The target was a DUF3006 domain-containing protein.

Target sequence: MSDIELPDGTYTAVVDNVEDGLATVFFERDDEEVGNAVIEATRLPPDARHADAVLSVTIGDRSIEAASYYPESTANRAAEAQDRFDRLSKRPPSDEDG

Starting binder sequence: SLAMELRDGVNGPESVKRLALRAIEEKDERAVRVAIRGAKNFMDLFAGKDMSSRIFKEKSEKFMKMLSELREKLEKKLKELNN

Here is the predicted structure of the unmutated complex.
Amino acid sequence: MSDIELPDGTYTAVVDNVEDGLATVFFERDDEEVGNAVIEATRLPPDARHADAVLSVTIGDRSIEAASYYPESTANRAAEAQDRFDRLSKRPPSDEDG
Amino acid sequence: SLAMELRDGVNGPESVKRLALRAIEEKDERAVRVAIRGAKNFMDLFAGKDMSSRIFKEKSEKFMKMLSELREKLEKKLKELNN
């Protein structure tokens, strides 16, 4: 029932978590986080109802008008998270990936 | 030396744990001191990172928990070695 405080348009959305039927979603444009919302998980495609799911979301009139799950982008971001953890947890220090 | 391995040769959580526990078993005070500093530095490094990725967050929290438990053992051993 929450309004999404973003201008109309298409965004990349990343699910942060899904708990108690509610999904916390972060919206990105140009690789920057530009907003977030808590929405009913059923507003997302079934396959995207999990942490780190990456979607394309169309916002209109402060609500989700369309959502498409991107499994390849999801897998790529998961691999990036693993690679980042691996680099940061070894010595000599791996400062390259921040 | 074990201290050098702890400083320079760590590759992931299992190697940290293995080398630190070995320092404790061998009663190697220098290696124990290096392991304590290394554990603190890892915990500080990860605490300062963006945790918006759930996969990265889960891995980081698990590692930091393991490091916290390891620090308790290392600090206890250091106290024993200095008495």
């Amino acid at each position: 029932m929450s309004d999404i405080e973003l201008p109309d348009g298409t965004y990349t959305a990343v699910v942060d978590n899904v708990e108690d039927g509610l999904a916390t979603v972060f919206f990105e444009r140009d690789d920057e986080e530009v907003g977030n919302a808590v929405i009913e998980a059923t507003r997302l495609p079934p396959d995207a109802r999990h942490a780190d799911a990456v979607l394309s979301v169309t916002i209109g009139d402060r609500s989700i008008e369309a959502a498409s799950y991107y499994p390849e982008s999801t897998a790529n971001r998961a691999a990036e998270a693993q690679d980042r953890f691996d680099r940061l947890s070894k010595r000599p220090p791996s400062d390259e990936d921040g | 030396s074990l201290a050098m391995e702890l400083r320079d040769g760590v590759n992931g959580p299992e190697s940290v744990k293995r080398l630190a526990l070995r320092a404790i078993e061998e009663k190697d005070e220098r290696a124990v001191r290096v392991a304590i500093r290394g554990a603190k530095n890892f915990m500080d490094l990860f605490a300062g990172k963006d945790m918006s990725s759930r996969i990265f967050k889960e891995k980081s929290e698990k590692f930091m928990k393991m490091l916290s438990e390891l620090r308790e053992k290392l600090e206890k051993k250091l106290k024993e070695l200095n008495n």

Every structure and binding outcome described here was predicted by computation, with no experimental measurement behind it.

The first mutant carried leucine in place of Lys59, and in silico it greatly underperformed the starting binder, which served as the template. Lys59, on the binder's fourth helix, had made a hydrogen bond to target Gln82 while lying against Gln82 and Phe85. Lysine can do both because its long hydrocarbon stem ends in an amino group. Leucine offered only a shorter, branched hydrocarbon, so the loss of reach or of the polar tip may have been responsible. The mutant could not be placed reliably on the target.

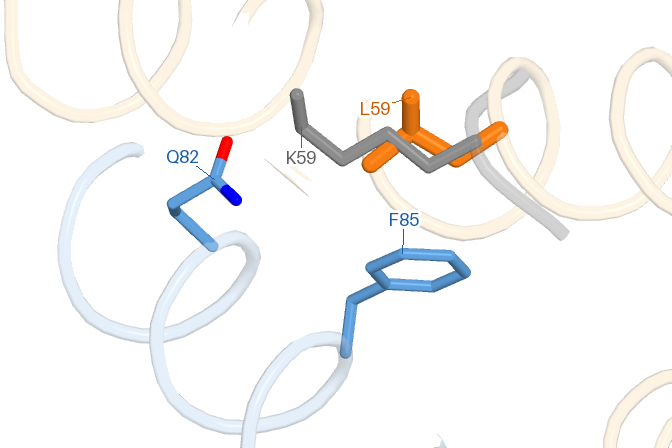
Leucine (orange) in place of binder Lys59 (gray), with target Gln82 and Phe85 (blue) and the mutant overlaid on the template's pose. Here and below, any dashes link polar atoms that lie close in one sampled model; the text follows the consensus of the predictions, so the two can differ.

Asparagine in place of Phe46, together with glutamate in place of Phe63, was disfavored by the calculation. In the template, Phe46 on the third helix rested against target Phe85, Leu88 and Ser89, and Phe63 on the fourth helix met Phe85 and Ser89. Polar side chains are costly to bury and probably made poor partners for this largely nonpolar patch. The mutant's binding geometry was uncertain, however, and the loss could not be divided between the two substitutions.

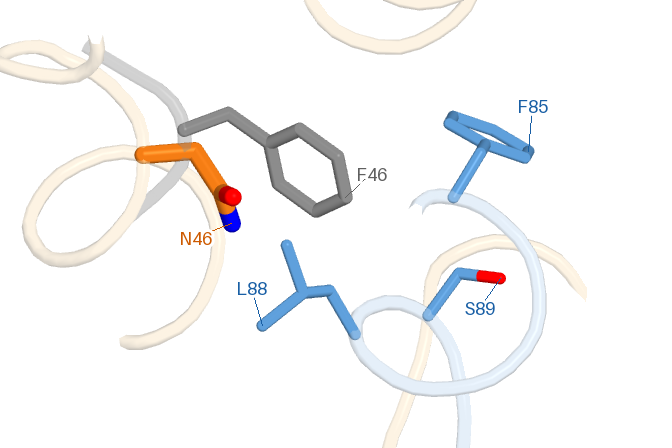
Asparagine in place of binder Phe46, superimposed on the template's pose beside target Phe85, Leu88 and Ser89.

With tyrosine in place of Asp50, the binder underperformed the template by a wide margin in silico. Asp50 lay in the loop between the third and fourth helices and used its backbone to form a hydrogen bond with target Arg84. Tyrosine has the same backbone atoms, so that contact alone did not explain the result, and no dependable model of the new complex emerged. Aspartate often stabilizes turns, and a bulky ring may have changed the shape of the loop.

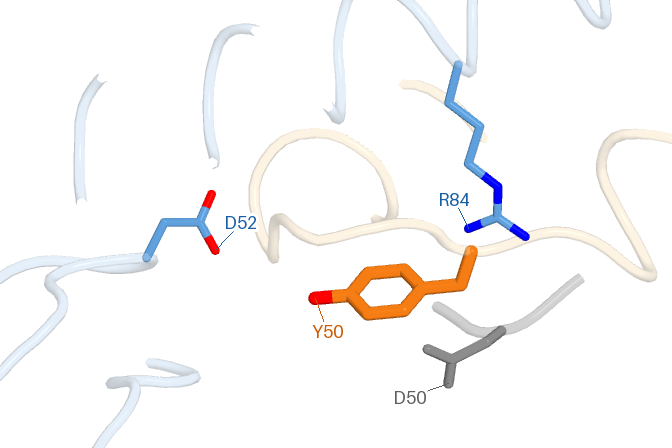
Tyrosine in place of binder Asp50, laid over the template's pose near target Asp52 and Arg84.

The next mutant combined glutamate in place of Gly12 with valine in place of Phe42, and the calculation strongly disfavored it. Gly12, in a binder loop, had shared a backbone-to-backbone hydrogen bond with target Ser89, while Phe42 on the third helix had leaned on Ser89 and Arg91. The new contacts could not be established. Glycine permits backbone angles that other residues resist, and valine is both shorter than phenylalanine and less suited to a helix, so either substitution could have done the damage.

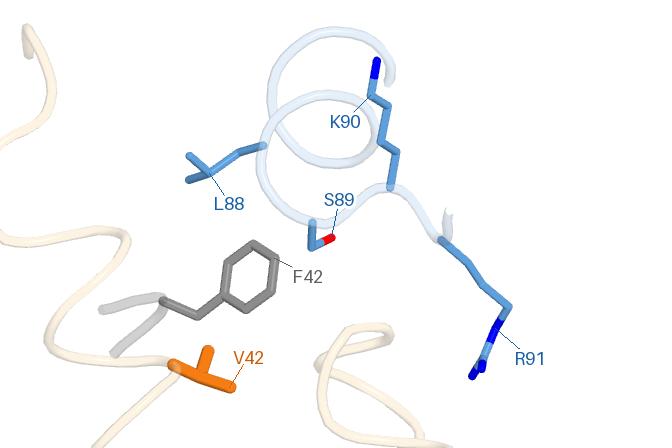
Valine in place of binder Phe42, with target Leu88, Ser89, Lys90 and Arg91.

Glutamine in place of Phe63, made alone, underperformed the template in silico. The substitution removed the ring that had met target Phe85 and Ser89, and it left the binder's position in doubt. Unlike the glutamate tried earlier, glutamine is neutral, so a charge was not needed to make this position worse. The simplest inference from both mutants was that the site benefited from a large nonpolar surface.

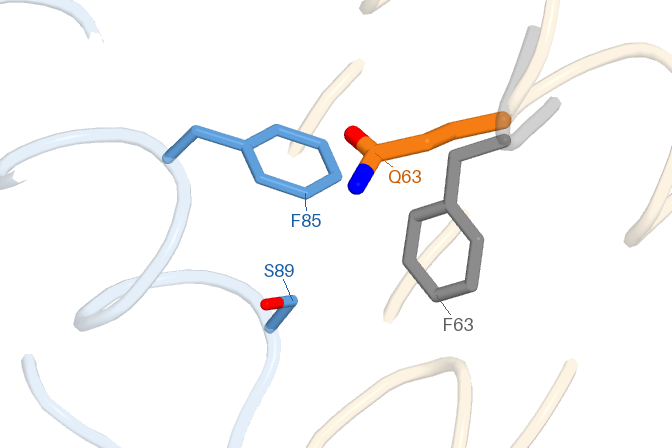
Glutamine in place of binder Phe63, overlaid on the template's pose with target Phe85 and Ser89.

Tyrosine in place of Phe56 was heavily disfavored by the calculation. From the fourth helix, Phe56 had nestled among target Arg84, Phe85 and Leu88, whereas the mutant gave no trustworthy bound arrangement. Tyrosine differs only by a hydroxyl group, but that group needs room and, once removed from water, a hydrogen-bonding partner. The site may have supplied neither, which would make a normally conservative substitution expensive.

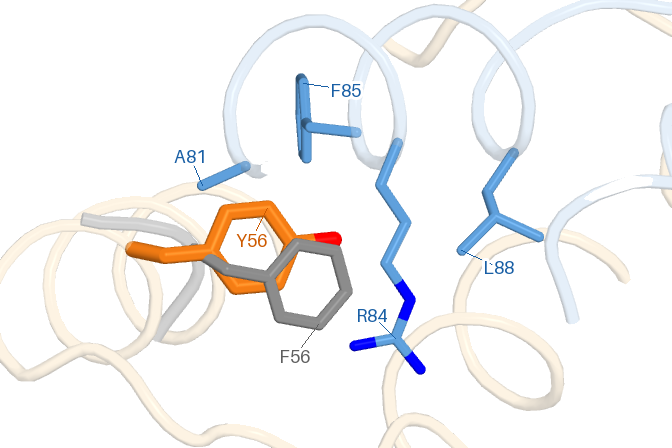
Tyrosine in place of binder Phe56, superimposed on the template's pose among target Ala81, Arg84, Phe85 and Leu88.

A mutant bearing asparagine in place of Asp8 and serine in place of Arg54 severely underperformed in silico. Asp8, on the first helix, had only grazed target Arg91, and Arg54, on the fourth, had lain against target Ala51. Each substitution removed a charge, and serine also gave up most of arginine's reach. With no reliable model of the complex, neither could be singled out.

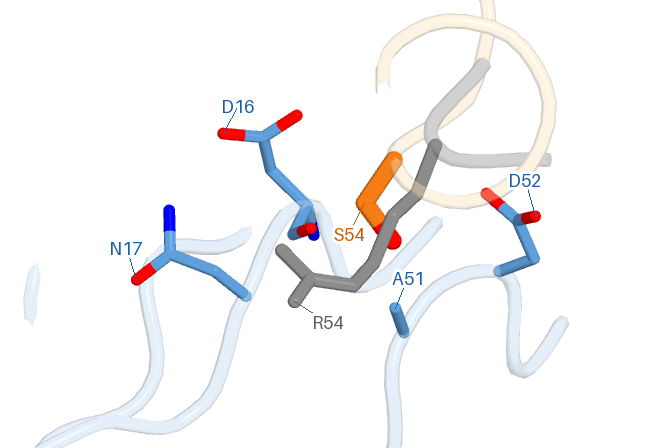
Serine in place of binder Arg54, laid over the template's pose near target Asp16, Asn17, Ala51 and Asp52.

Valine in place of Phe42 was then paired with tyrosine in place of Lys59, a combination that the calculation strongly disfavored. The template had used Phe42 to meet target Ser89 and Arg91, and Lys59 to engage Gln82 and Phe85; where their replacements sat was unclear. Both positions had figured in earlier losses, and a rigid ring may have been no better than leucine at imitating lysine. Valine was never tested alone, so its share remained unknown. The starting binder was still the template.

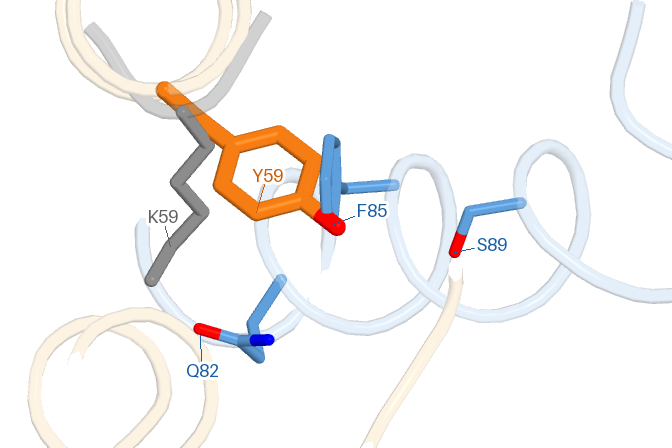
Tyrosine in place of binder Lys59, overlaid on the template's pose with target Gln82, Phe85 and Ser89.

Glutamine in place of Lys49 outperformed the template in silico. In the loop following the third helix, lysine had rested on target Leu88. Glutamine kept that contact and added a hydrogen bond to target Arg84, while binder Lys59 gained a contact with Ala81. An amide oxygen can accept a hydrogen bond from arginine, whereas a charged lysine cannot and tends to repel it, which plausibly accounted for the gain. This mutant became the template.

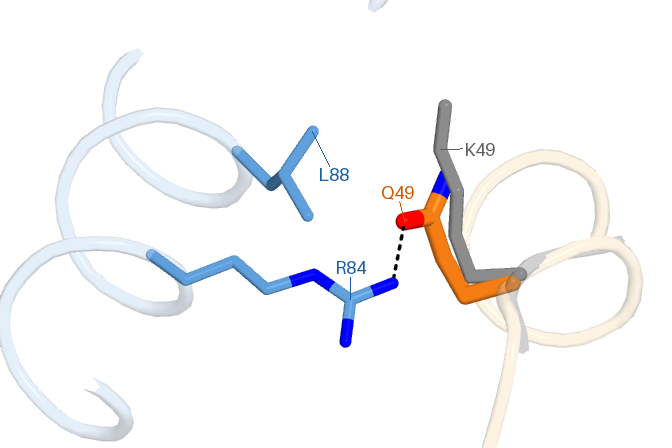
Glutamine in place of binder Lys49 beside target Arg84 and Leu88, with the previous binder overlaid on the new pose.

Histidine in place of Asn11 and lysine in place of Glu58, added together, were strongly favored by the calculation. At loop position 11, old and new side chains alike only brushed target Lys90. On the fourth helix, Glu58 had touched target Asp16 and held its negative charge close to both Asp16 and Asp52. Lys58 formed salt bridges with those aspartates and a hydrogen bond to the backbone of Asp16. Turning repulsion into attraction was a likely explanation, although no mutant separated the two substitutions. Both joined Gln49 in the new template.

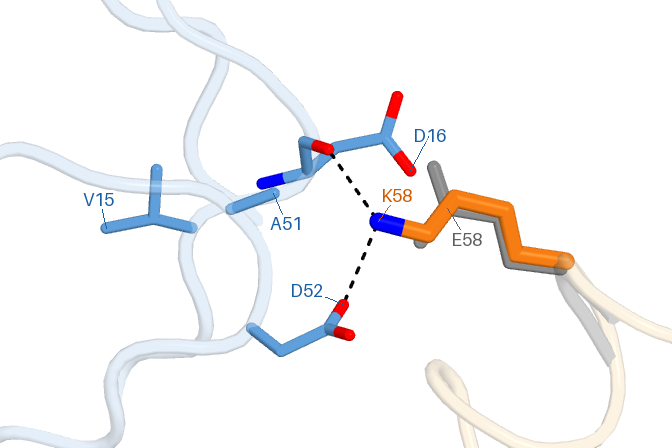
Lysine in place of binder Glu58, with target Val15, Asp16, Ala51 and Asp52.

Lysine in place of Arg54 underperformed this template in silico. As now modelled, Arg54 lay across target Val14 and Phe26 and formed a salt bridge with Glu33. Lysine preserved the salt bridge and the Phe26 contact but no longer met Val14. Positive charge therefore seemed to be only part of the requirement, with arginine's length and flat guanidinium group providing useful packing. The earlier serine mutant was consistent with that reading, and Arg54 was retained.

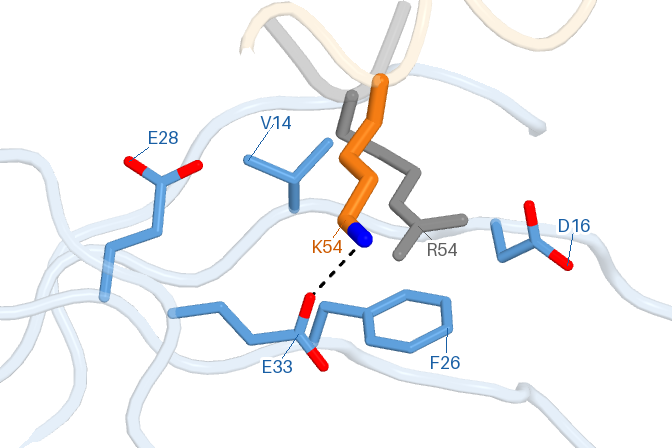
Lysine in place of binder Arg54, with target Val14, Asp16, Phe26, Glu28 and Glu33.

Tyrosine in place of Phe42 was neither favored nor disfavored to any clear degree. The template's phenylalanine contacted target Ser89, Arg91 and Pro92. Tyrosine stayed against Ser89 and Arg91, formed hydrogen bonds to their backbones, and exchanged Pro92 for Pro93. Since polar groups must give up water to bond with each other, the new bonds may have merely repaid that cost. The hydroxyl was tolerated here, in contrast to position 56, but was not carried forward.

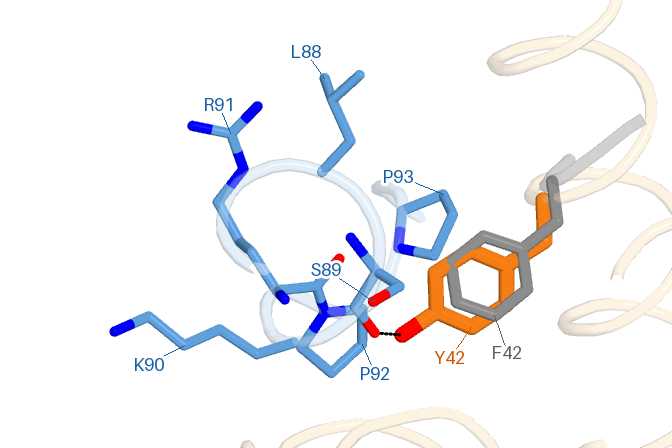
Tyrosine in place of binder Phe42, alongside target residues Leu88 through Pro93.

A mutant with leucine in place of Asn41 performed on a par with the template in silico. Either side chain reached from the third helix to target Pro93, and in the mutant binder His11 also settled against Pro92. Leucine is close to asparagine in size, and its greater hydrophobicity apparently counted for little beside this target loop. The template kept Asn41.

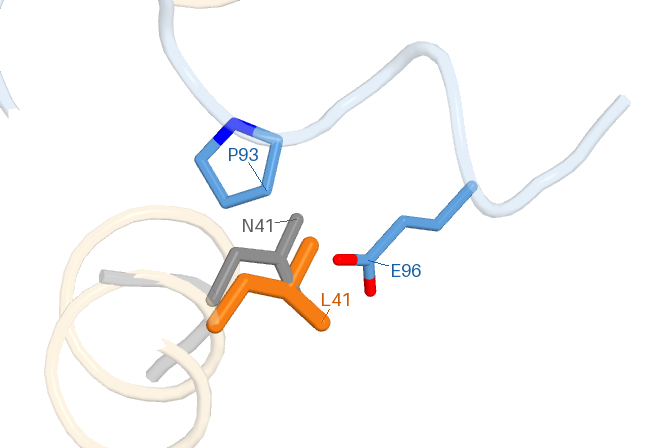
Leucine in place of binder Asn41, with target Pro93 and Glu96.

Tyrosine in place of Asp8, combined with tryptophan in place of Phe42, left the computed performance essentially unchanged. Asp8 had made glancing contact with target Arg91, and Tyr8 found no consistent partner. Trp42 kept phenylalanine's contacts with Ser89, Arg91 and Pro92, extended to Pro93, and formed hydrogen bonds to the backbones of Leu88 and Arg91. Position 42 thus seemed to accept various aromatic rings, although opposing effects of the two substitutions could not be excluded. Neither was adopted.

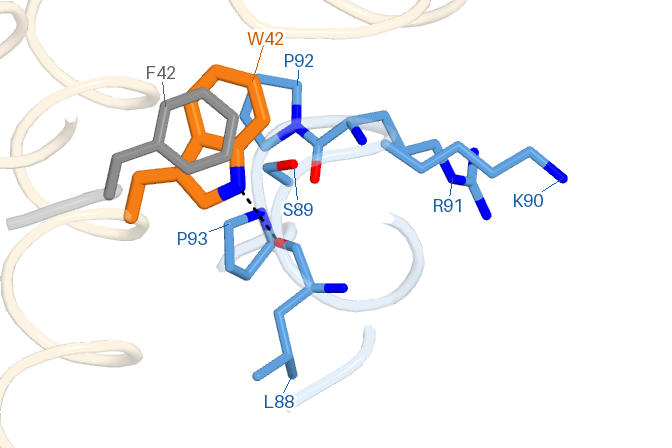
Tryptophan in place of binder Phe42, alongside target residues Leu88 through Pro93.

With tryptophan in place of Gly9 and tyrosine in place of Leu45, the binder roughly matched the template in silico. Gly9, in the loop after the first helix, had no persistent contact with the target, whereas tryptophan reached Pro92. On the third helix, Tyr45 lay against target Leu88 as leucine had. The extra aromatic surface brought no net benefit, and the template stood.

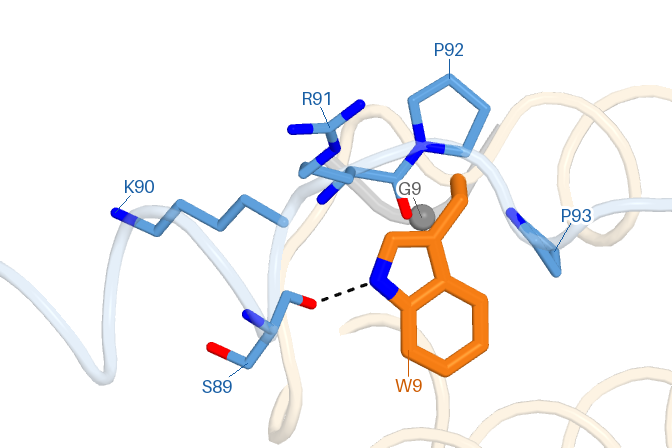
Tryptophan in place of binder Gly9, with target residues Ser89 through Pro93.

Lysine in place of Gly9 made no appreciable difference to the calculation. Neither residue engaged the target consistently, and a contact between binder Pro13 and target Ser89 disappeared without evident cost. Position 9 probably had enough open space around it to hold very different side chains. Glycine was retained.

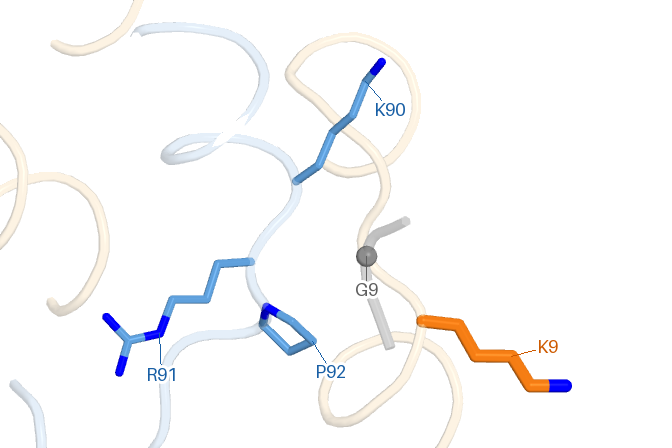
Lysine in place of binder Gly9, with target Lys90, Arg91 and Pro92.

Leucine in place of Phe46 greatly underperformed the template in silico. Phenylalanine had pressed against target Phe85, Leu88 and Ser89, but leucine only skimmed Phe85 and Leu88. The effect spread along the third helix: binder Asn41 lost target Pro93, and Phe42 lost Arg91 and Pro92. Hydrophobicity alone was evidently insufficient, and the ring's size and shape probably helped seat the helix. The earlier mutant containing Asn46 had also fared poorly, though with a second substitution and against a different template.

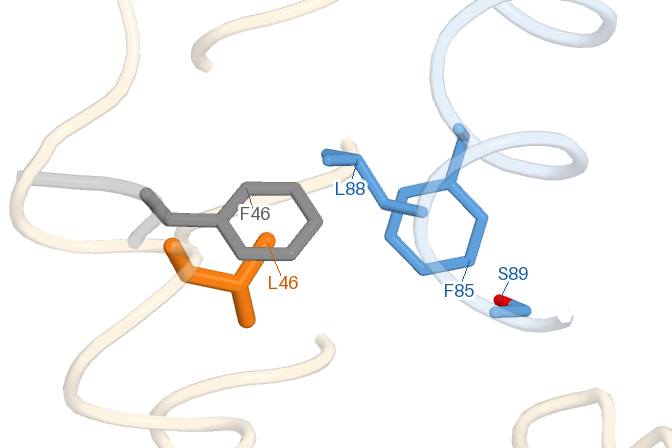
Leucine in place of binder Phe46, with target Phe85, Leu88 and Ser89.

The best design of the series carried histidine in place of Asn11, glutamine in place of Lys49 and lysine in place of Glu58. It far outperformed the starting binder in silico, and its interface was predicted with confidence.

Best binder sequence: SLAMELRDGVHGPESVKRLALRAIEEKDERAVRVAIRGAKNFMDLFAGQDMSSRIFKKKSEKFMKMLSELREKLEKKLKELNN

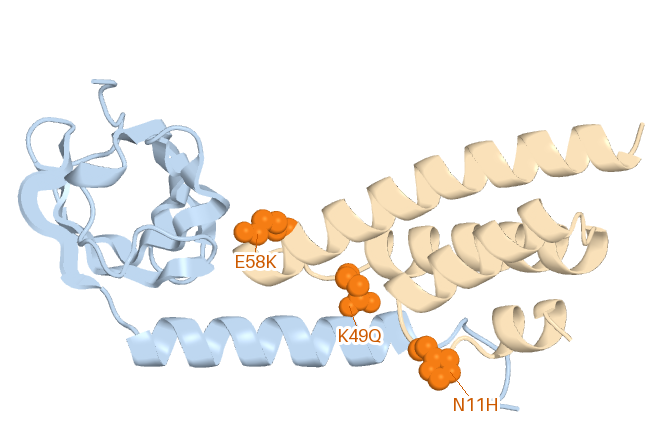
The whole final complex, with the target in pale blue, the binder in pale orange and side chains that differ from the starting binder as orange spheres.

Overall, the predictions favored a binder that covered the target helix around Phe85, Leu88 and Ser89 with phenylalanines at positions 46, 56 and 63. Binder Pro13, Leu45 and Ile55 supplied neighboring nonpolar contacts, although Pro13 and Ile55 were never varied. Position 42, facing the target's proline-containing loop, accommodated phenylalanine, tyrosine or tryptophan, while extra hydrophobic surface at positions 9 and 41 gave no computed advantage.

Around that core, the calculation favored polar side chains matched to their partners on the target: glutamine at 49 for Arg84, arginine at 54 for Val14, Phe26 and Glu33, and lysine at 59 for Gln82 and Phe85. It also favored keeping aspartate in the loop at 50 and placing lysine at 58, tested only alongside His11, opposite target Asp16 and Asp52. The features to avoid, by these predictions, were a smaller side chain at 46, a polar one at 63, a ring hydroxyl at 56, a bulky ring at 50, a shorter side chain at 54, loss of the lysine at 59 and, most likely, a negative charge at 58 facing the target's acidic patch.